# Designing a minibinder for L-fuculose phosphate aldolase

The target is L-fuculose phosphate aldolase from Anaerostipes.

Target sequence: MSEALNKAKSEVVRACKIISGNGYVLGTAGNVSSIVEGENLFVITPSSYPYNIMEEKDLVVADLDGNIVEGDKKPSIEFTMHRGIYRERKDVKAIVHSHSPYATAAASVEGVNMIPAVDIEAAFGLGGDMDIAGFAPPGSPELAEFARAAIGEKGGVLLSNHGAIGVGKNMDEALLASDNIERNCRLYLSIRAAGKVKTMPEEFMDFSSSVFREVSGIKQ

Starting binder sequence: MIKMLLDFAKKYEDQVVNDPEFRDNVLQAKDYLFRRLIRMGEYTEENEKEVKEILKEIDEIASR

The predicted pose of the binder on its target:
Amino acid sequence: MSEALNKAKSEVVRACKIISGNGYVLGTAGNVSSIVEGENLFVITPSSYPYNIMEEKDLVVADLDGNIVEGDKKPSIEFTMHRGIYRERKDVKAIVHSHSPYATAAASVEGVNMIPAVDIEAAFGLGGDMDIAGFAPPGSPELAEFARAAIGEKGGVLLSNHGAIGVGKNMDEALLASDNIERNCRLYLSIRAAGKVKTMPEEFMDFSSSVFREVSGIKQ
Amino acid sequence: MIKMLLDFAKKYEDQVVNDPEFRDNVLQAKDYLFRRLIRMGEYTEENEKEVKEILKEIDEIASR
């Protein structure tokens, strides 16, 4: 097993423990994947398997054409969503899908289609405002398409009545994106309860977005 | 990226000098981007002098 494959598996297991410990998933909900650097492969969590006992042997290895190349278990039901993001965003090497409570709550507010970046952490760390993908059944090809379309060039996307996706150029960045999304959604909901969101100047937001793209390696 | 913030601060120098909220945003961005360089292992002996000079120049603009 290649060093890159071993690393990808190790990072997925580590991320599963973190998001379980943070309360970002309940039971077997959520899913995590990582690119195998230098290979046309990614490692993804299995379907319906507990995070607290997840080991490398339980993971599924697939190529970007959707073929399963290793693993005894069924891949996550969100396999198509993860694959679609990797194909669209070559800068993304790790994906964390969580059901964290404030992100889920913010994605479930009637009439709200986007969550603004309310501070520097979200502006630079996520690349700006977070779009909310429309509702589609979990595991459906429609959900995968909506998420792919809505994520744009950002560090994540919200999923209506469902949760969130954080992405990054490595697992630490994807985990940080997930934390940043949850934090920004919590701040947003608190601000909304108190009044109106005070936005940062447009020039500054445009700048922070351009910095995010540069740092992420997003071309054009 | 910290160089990009210096260029931004120069471009919007009037606002940095005269608008306390704009200045605070720039200074918070400076701290964020420096912390990111350290976290990512991108603050090295090779670039230490350049990065310190950039941070100093941003601070100098903010103090005008």
């Amino acid at each position: 097993m290649s060093e890159a494959l071993n690393k990808a598996k190790s990072e997925v297991v580590r991320a599963c423990k973190i998001i379980s410990g943070n309360g970002y998933v309940l039971g077997t909900a959520g899913n995590v994947s990582s690119i195998v650097e230098g290979e046309n492969l990614f490692v993804i969590t299995p379907s319906s398997y507990p995070y607290n006992i997840m080991e490398e042997k339980d993971l599924v290895v697939a190529d970007l054409d959707g073929n399963i190349v290793e693993g005894d278990k069924k891949p996550s039901i969100e396999f198509t969503m993860h694959r679609g993001i990797y194909r669209e965003r070559k800068d993304v090497k790790a994906i964390v899908h969580s059901h964290s409570p404030y992100a889920t709550a913010a994605a479930s507010v009637e009439g709200v289609n986007m969550i603004p970046a309310v501070d520097i952490e979200a502006a630079f760390g996520l690349g700006g405002d977070m779009d909310i993908a429309g509702f589609a059944p979990p595991g459906s090809p429609e959900l995968a398409e909506f998420a792919r379309a809505a994520i744009g060039e950002k560090g994540g996307v919200l999923l209506s009545n469902h949760g969130a996706i954080g992405v990054g150029k490595n697992m630490d960045e994807a985990l940080l994106a997930s934390d940043n999304i949850e934090r920004n959604c919590r701040l947003y909901l608190s601000i909304r309860a108190a009044g109106k969101v005070k936005t940062m100047p447009e020039e500054f937001m445009d700048f922070s977005s351009s910095v995010f793209r540069e740092v992420s390696g997003i071309k054009q | 990226m910290i160089k990009m913030l210096l260029d931004f601060a120069k471009k919007y120098e009037d606002q940095v000098v005269n608008d306390p909220e704009f200045r605070d945003n720039v200074l918070q961005a400076k701290d964020y981007l420096f912390r990111r360089l350290i976290r990512m292992g991108e603050y090295t002996e090779e670039n230490e002098k350049e990065v310190k000079e950039i941070l100093k120049e941003i601070d100098e603009i903010a103090s005008r």

Every structure and every effect on binding described here is a computational prediction, not a measurement.

## Charged pairs and the aromatic patch

What is the predicted impact of the binder swap R35M on binding strength?

Essentially none, so the starting design remains the baseline, the best design so far. R35, on the binder's second helix, forms a salt bridge with target E121, while uncharged methionine finds no steady partner. Binder R36 also loses its contacts with target K169 and V215. The bridge to E121 appears dispensable.

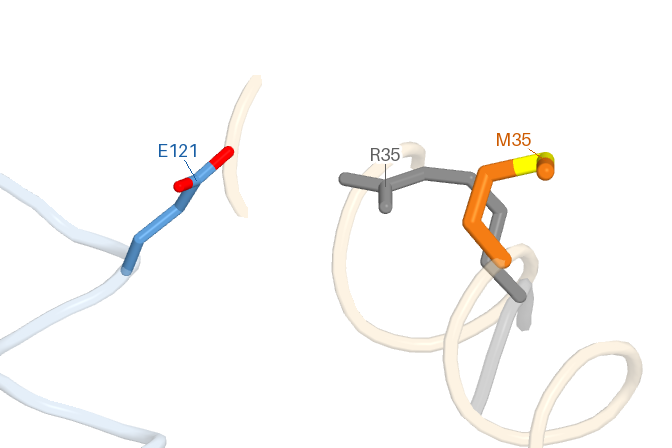
R35M beside target E121, with the old side chain in gray, the new one in orange and target residues in blue. Each close-up shows one of several predicted models, with close polar atoms joined by dashes; the text counts only contacts that most of the models share.

True or false: F8W+M40Q is predicted to weaken binding.

True, and the baseline stays. Binder F8, on the first helix, lies against target E203, F204 and F207, while binder M40 touches target E173. The variant cannot be placed reliably on the target. Tryptophan may be too bulky for that aromatic patch, but either swap could be responsible.

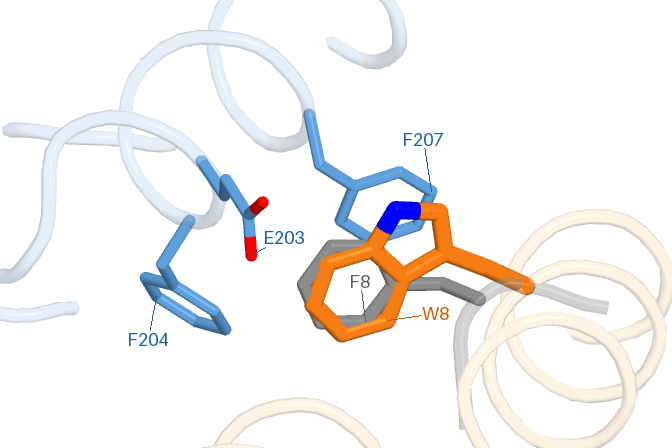
F8W with target E203, F204 and F207.

Is predicted binding worse or better with E21D+R35K?

Neither, so both swaps are set aside. On the binder's second helix, the shorter D21 still forms the salt bridge that E21 makes with target K198. K35 keeps its positive charge but loses steady contact with target E121, again suggesting that this pairing matters little.

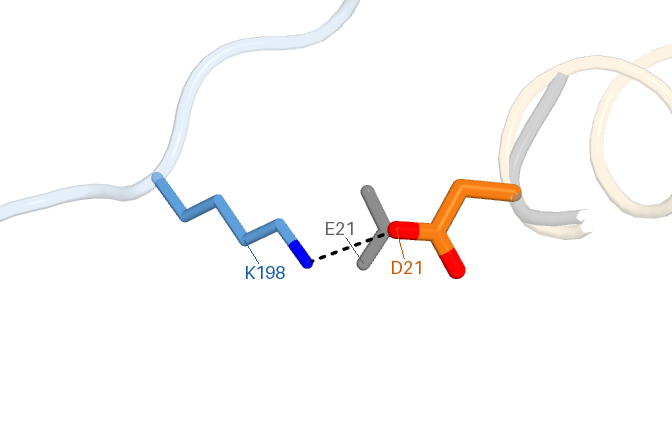
E21D with target K198.

For predicted binding, is M4R+R36Y an upgrade or a downgrade?

An upgrade, and it becomes the baseline. On the binder's first helix, M4 rests on target F207, V211 and E214. Arginine keeps F207, gives up V211, and adds a hydrogen bond to S210 and a salt bridge with E214.

Binder R36 pairs with target E173 but sits near the like-charged K169. Tyrosine gives up that bridge, hydrogen-bonds to K169 and keeps the contact with V215. Binder M40 now reaches K169 too. Relief of charge repulsion plausibly helps, though the two swaps share the result.

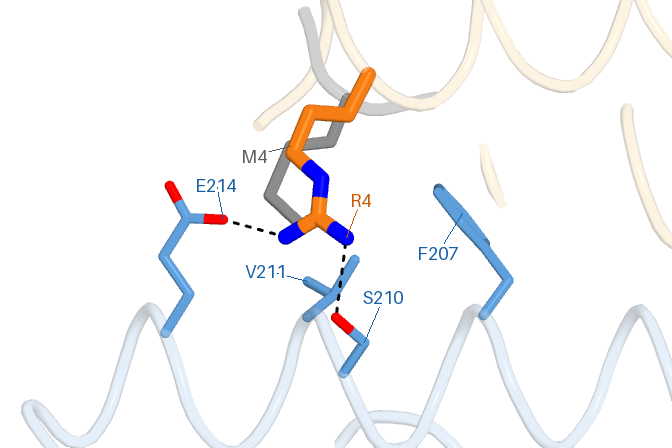
M4R with target F207, S210, V211 and E214.

## Along the binder's second helix

Relative to the baseline, is Y32V+R39N predicted to bind more tightly or more loosely?

More loosely, so it is dropped. Binder Y32 covers target I120, E121 and F124, and the smaller valine misses E121. Binder R39 forms a salt bridge with target E173 that short, neutral asparagine cannot replace. Binder Y36 also shifts from target K169 and V215 to F124. Any of these changes could contribute.

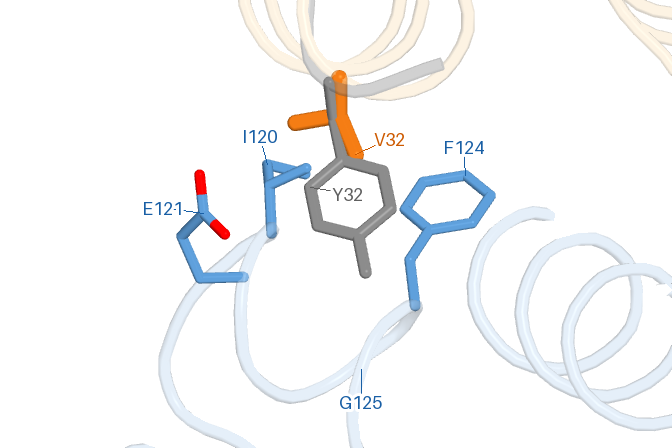
Y32V with target I120, E121, F124 and G125.

How does Q28V+R39N affect predicted binding strength?

It lowers it, and the baseline holds. Binder V28 touches target I120 just as Q28 does, but N39 again loses the bridge to target E173. Binder Y36 gains a hydrogen bond to E173, while binder N25 and M40 lose target M200 and K169, respectively. R39N is common to both weaker variants, making it a suspect, although it is never tested alone.

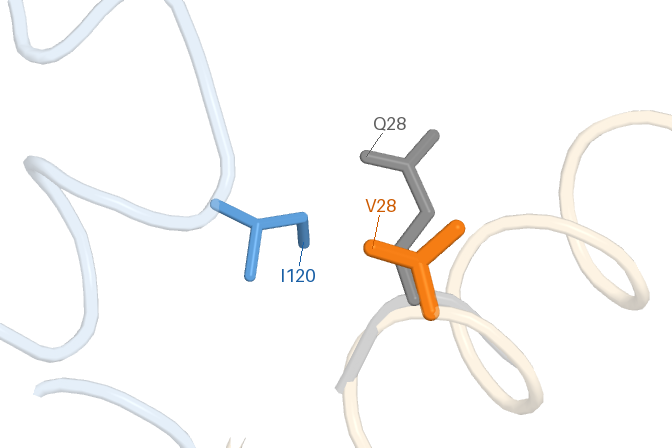
Q28V with target I120.

True or false: E21A+A29V makes a weaker binder in the prediction.

True, and by a wide margin, so neither swap is kept. No dependable bound arrangement emerges. Alanine cannot maintain binder E21's salt bridge with target K198. Binder A29 nestles against target F124 and F204, where a branched valine may not fit. The two effects cannot be separated.

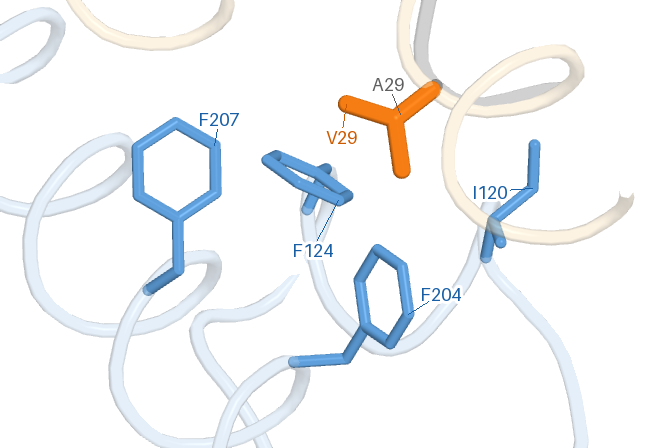
A29V with target I120, F124, F204 and F207.

Is binding expected to be worse or better with N25L+L33M?

Much better, and this variant is the new baseline. Binder N25 is a polar residue against the nonpolar target residues M200 and F204. Leucine keeps both contacts and adds P201. Binder L33 touches only target F124, whereas the longer, flexible methionine also reaches F207 and V211. Together they probably bury more of the target's hydrophobic surface.

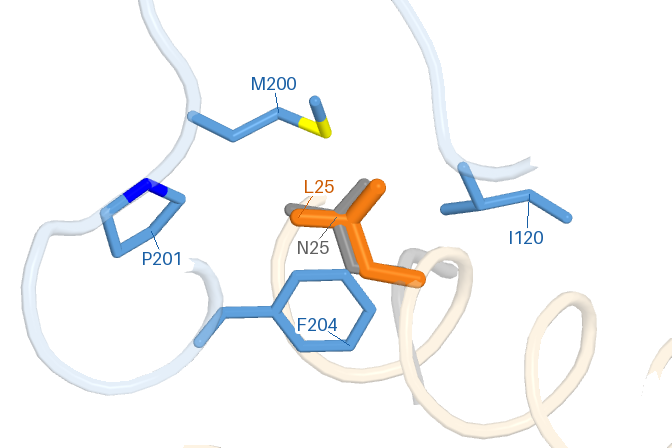
N25L with target I120, M200, P201 and F204.

## The target's E203–V215 helix and its neighbors

Is M1F+Q15V a predicted upgrade or downgrade for binding?

A downgrade, so the baseline is unchanged. At the binder's N-terminus, phenylalanine touches the same target residues as methionine, V211 and V215. On the first helix, binder Q15 hydrogen-bonds to target E203 in the baseline, while valine makes no lasting contact. That lost bond may contribute, as may the fit of the rigid ring.

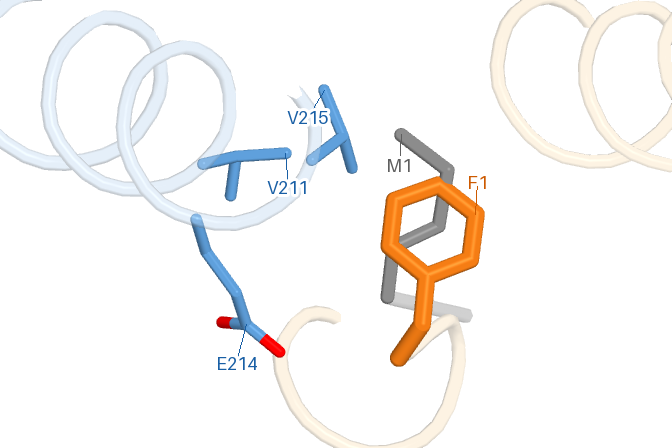
M1F with target V211, E214 and V215.

Does R4M+M40H give tighter or looser predicted binding than the baseline?

Neither, and it is not adopted. Returning binder position 4 to methionine trades the polar bonds to target S210 and E214 for packing on V211 and E214, with F207 retained. Binder H40 loses methionine's contact with target K169 but adds a hydrogen bond to E173. Either R4 matters little or H40 makes up for its loss.

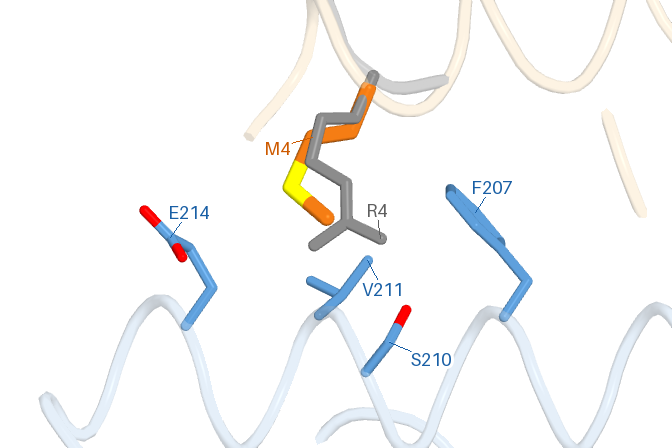
R4M with target F207, S210, V211 and E214.

What does L25I+R39Q do to predicted binding strength?

It decreases it, and the variant is discarded. Binder I25 retains leucine's contacts with target M200, P201 and F204. Binder R39 pairs with target E173 and by now also rests on L176, but glutamine loses the bridge and only grazes L176. Binder Y36 turns from target K169 to E173. Suspicion again falls on losing R39, though isoleucine's shape may also count.

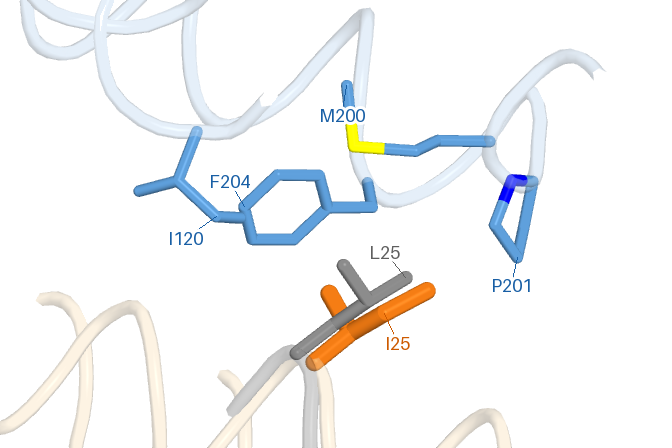
L25I with target I120, M200, P201 and F204.

True or false: R4E+Y36F is expected to weaken binding.

True, so R4 and Y36 stay. Binder E4 still touches target F207, but it loses the S210 bond and puts a negative charge beside E214. Binder F36 keeps target V215 but lacks the hydroxyl that bonds to K169. Repulsion and the missing hydrogen bonds are both plausible costs.

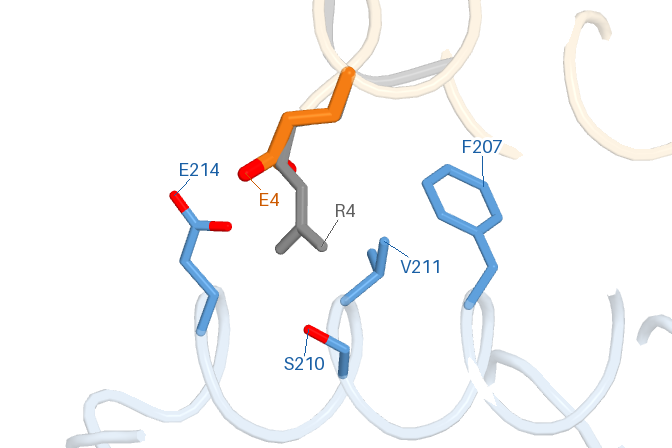
R4E with target F207, S210, V211 and E214.

Is modelled binding worse or better with F22Y?

Better, and the swap joins the baseline. Binder F22, on the second helix, lies against target P201 and E203. Tyrosine preserves that packing and adds a hydrogen bond to E203. Binder Q15 loses its own bond to E203, and binder M40 leaves target E173. The gain belongs to this single swap, probably because one side chain now both packs and bonds.

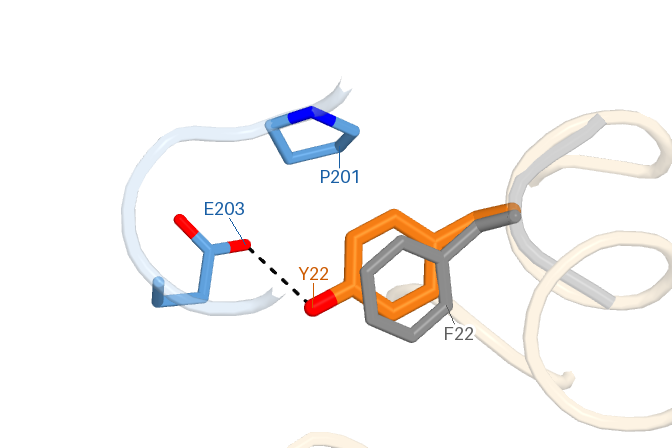
F22Y with target P201 and E203.

## Around the target's F124, F204 and F207

In predicted binding, is L5V+A29G an upgrade or a downgrade?

A downgrade, and it goes no further. On the binder's first helix, V5 still touches target F207, as L5 does. Without alanine's methyl group, binder G29 loses target F204 and only brushes F124. Binder M33 also loses target F207, among other shifts. The smaller residues probably leave gaps, and glycine may destabilize the helix.

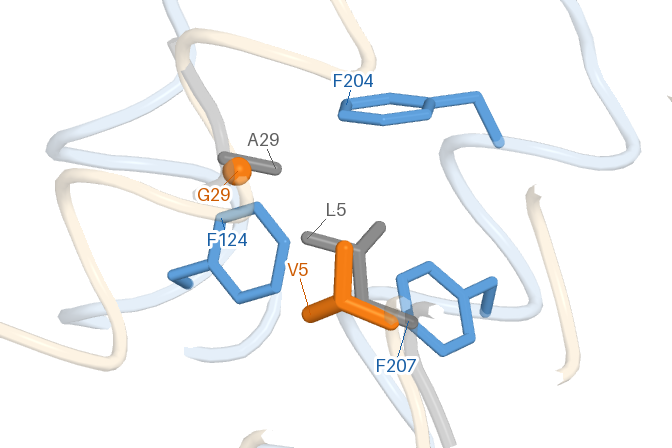
L5V+A29G with target F124, F204 and F207.

Compared with the baseline, is R4Y+L5F a tighter or looser binder in the model?

Neither, so the baseline stands. Binder Y4 lies on target F207 and E214 without arginine's polar bonds. Binder F5 extends from target F207 to F124 and V211. Meanwhile, binder M1, Y32 and M33 lose target V211, E121 and F124, respectively. The larger ring seems to redistribute packing more than add to it.

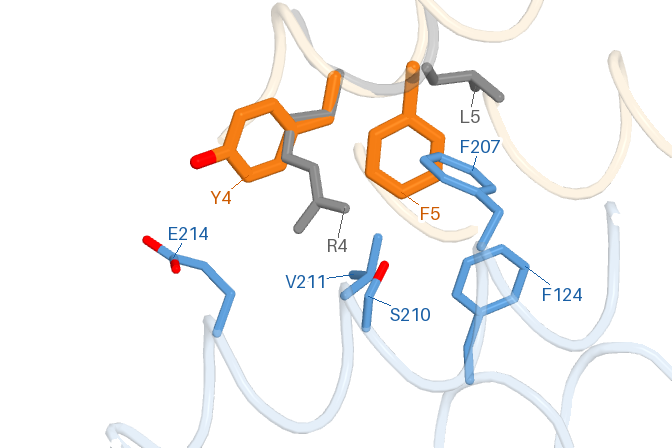
R4Y+L5F with target F124, F207, S210, V211 and E214.

## The P201 loop and the second helix

What is the expected effect of Y22F+R35K on binding strength?

It falls, and both swaps are rejected. Binder F22 keeps its packing but loses the hydrogen bond to target E203, which binder Q15 resumes. Binder K35 lets go of target E121, and binder R39 loses target L176. Since earlier swaps at position 35 were tolerated and F22Y helped by itself, the missing hydroxyl is the likelier cause.

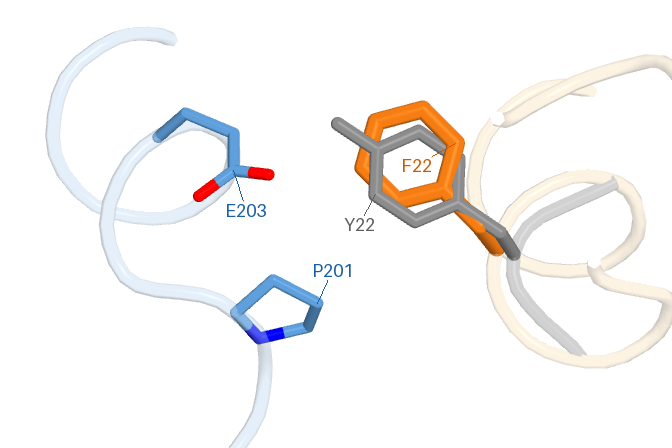
Y22F with target P201 and E203.

True or false: L25F+Y32R weakens predicted binding.

True, and severely, so the baseline is retained. Binder F25 keeps target F204 but leaves M200 and P201 for I120, F124 and F207. Binder R32 gains a salt bridge with target E121 and keeps F124, but loses I120. Binder E21, Y22 and A29 lose target K198, P201 and F204, respectively. The bulky ring may push this end of the helix out of position, though R32 could share the blame.

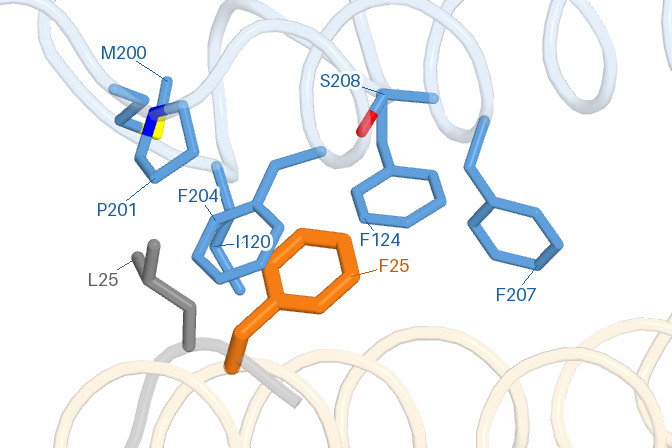
L25F with target I120, F124, M200, P201, F204, F207 and S208.

Is predicted binding worse or better with Y22D+R39P?

Far worse, and neither swap is carried forward. The variant has no trustworthy placement on the target. Aspartate removes the binder's ring from target P201 and would bring a negative charge near E203. Proline removes the arginine that pairs with target E173 and may distort the binder's second helix.

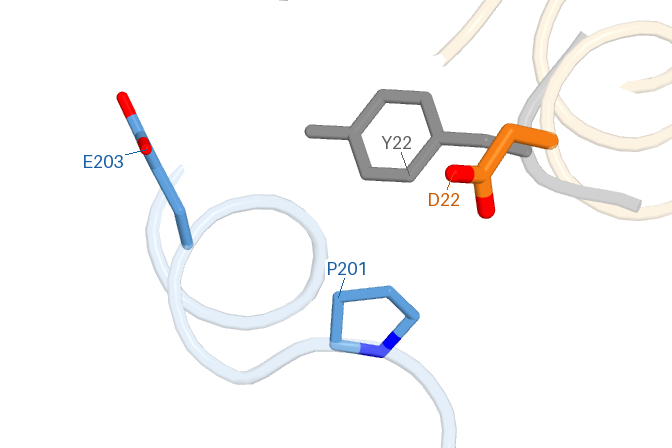
Y22D with target P201 and E203.

## What the target wants from a binder

The best design carries M4R+F22Y+N25L+L33M+R36Y. It is predicted to bind far better than the starting design, with a confidently modelled interface.

Final binder sequence: MIKRLLDFAKKYEDQVVNDPEYRDLVLQAKDYMFRYLIRMGEYTEENEKEVKEILKEIDEIASR

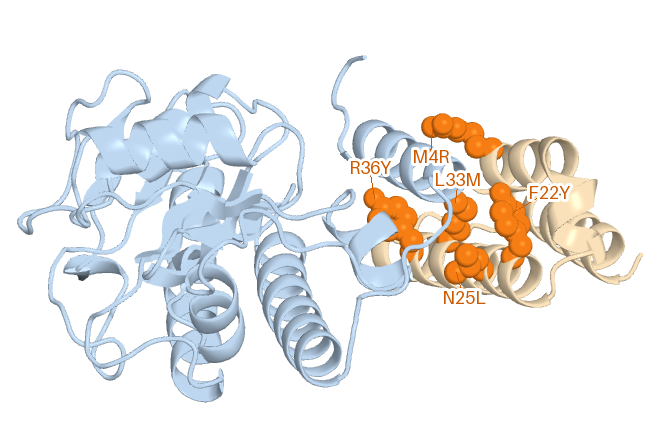
The final complex, with the target in pale blue, the binder in pale orange and the side chains that differ from the start as orange spheres.

The predictions favor close hydrophobic packing over target I120, F124, M200, P201, F204, F207 and V211. The binder supplies it with leucine at 25 and methionine at 33, which together bring a large gain, alongside aromatic F8 and Y32 and a small alanine at 29.

Around that core, the predictions favor binder side chains that both pack and make polar bonds: Y22 with target E203, Y36 with K169, and R39 with E173. Only Y22 is supported by a single swap. Binder position 21 can pair with target K198 through either acidic residue. Position 4 accommodates arginine, methionine or tyrosine in the combinations tried, and position 35 can do without its salt bridge.

The predictions argue against like charges near target K169, E203 or E214, extra bulk at binder positions 8, 25 and 29, glycine at 29, and replacing Y32 or R39. These cautions come from paired swaps, so each is an inference.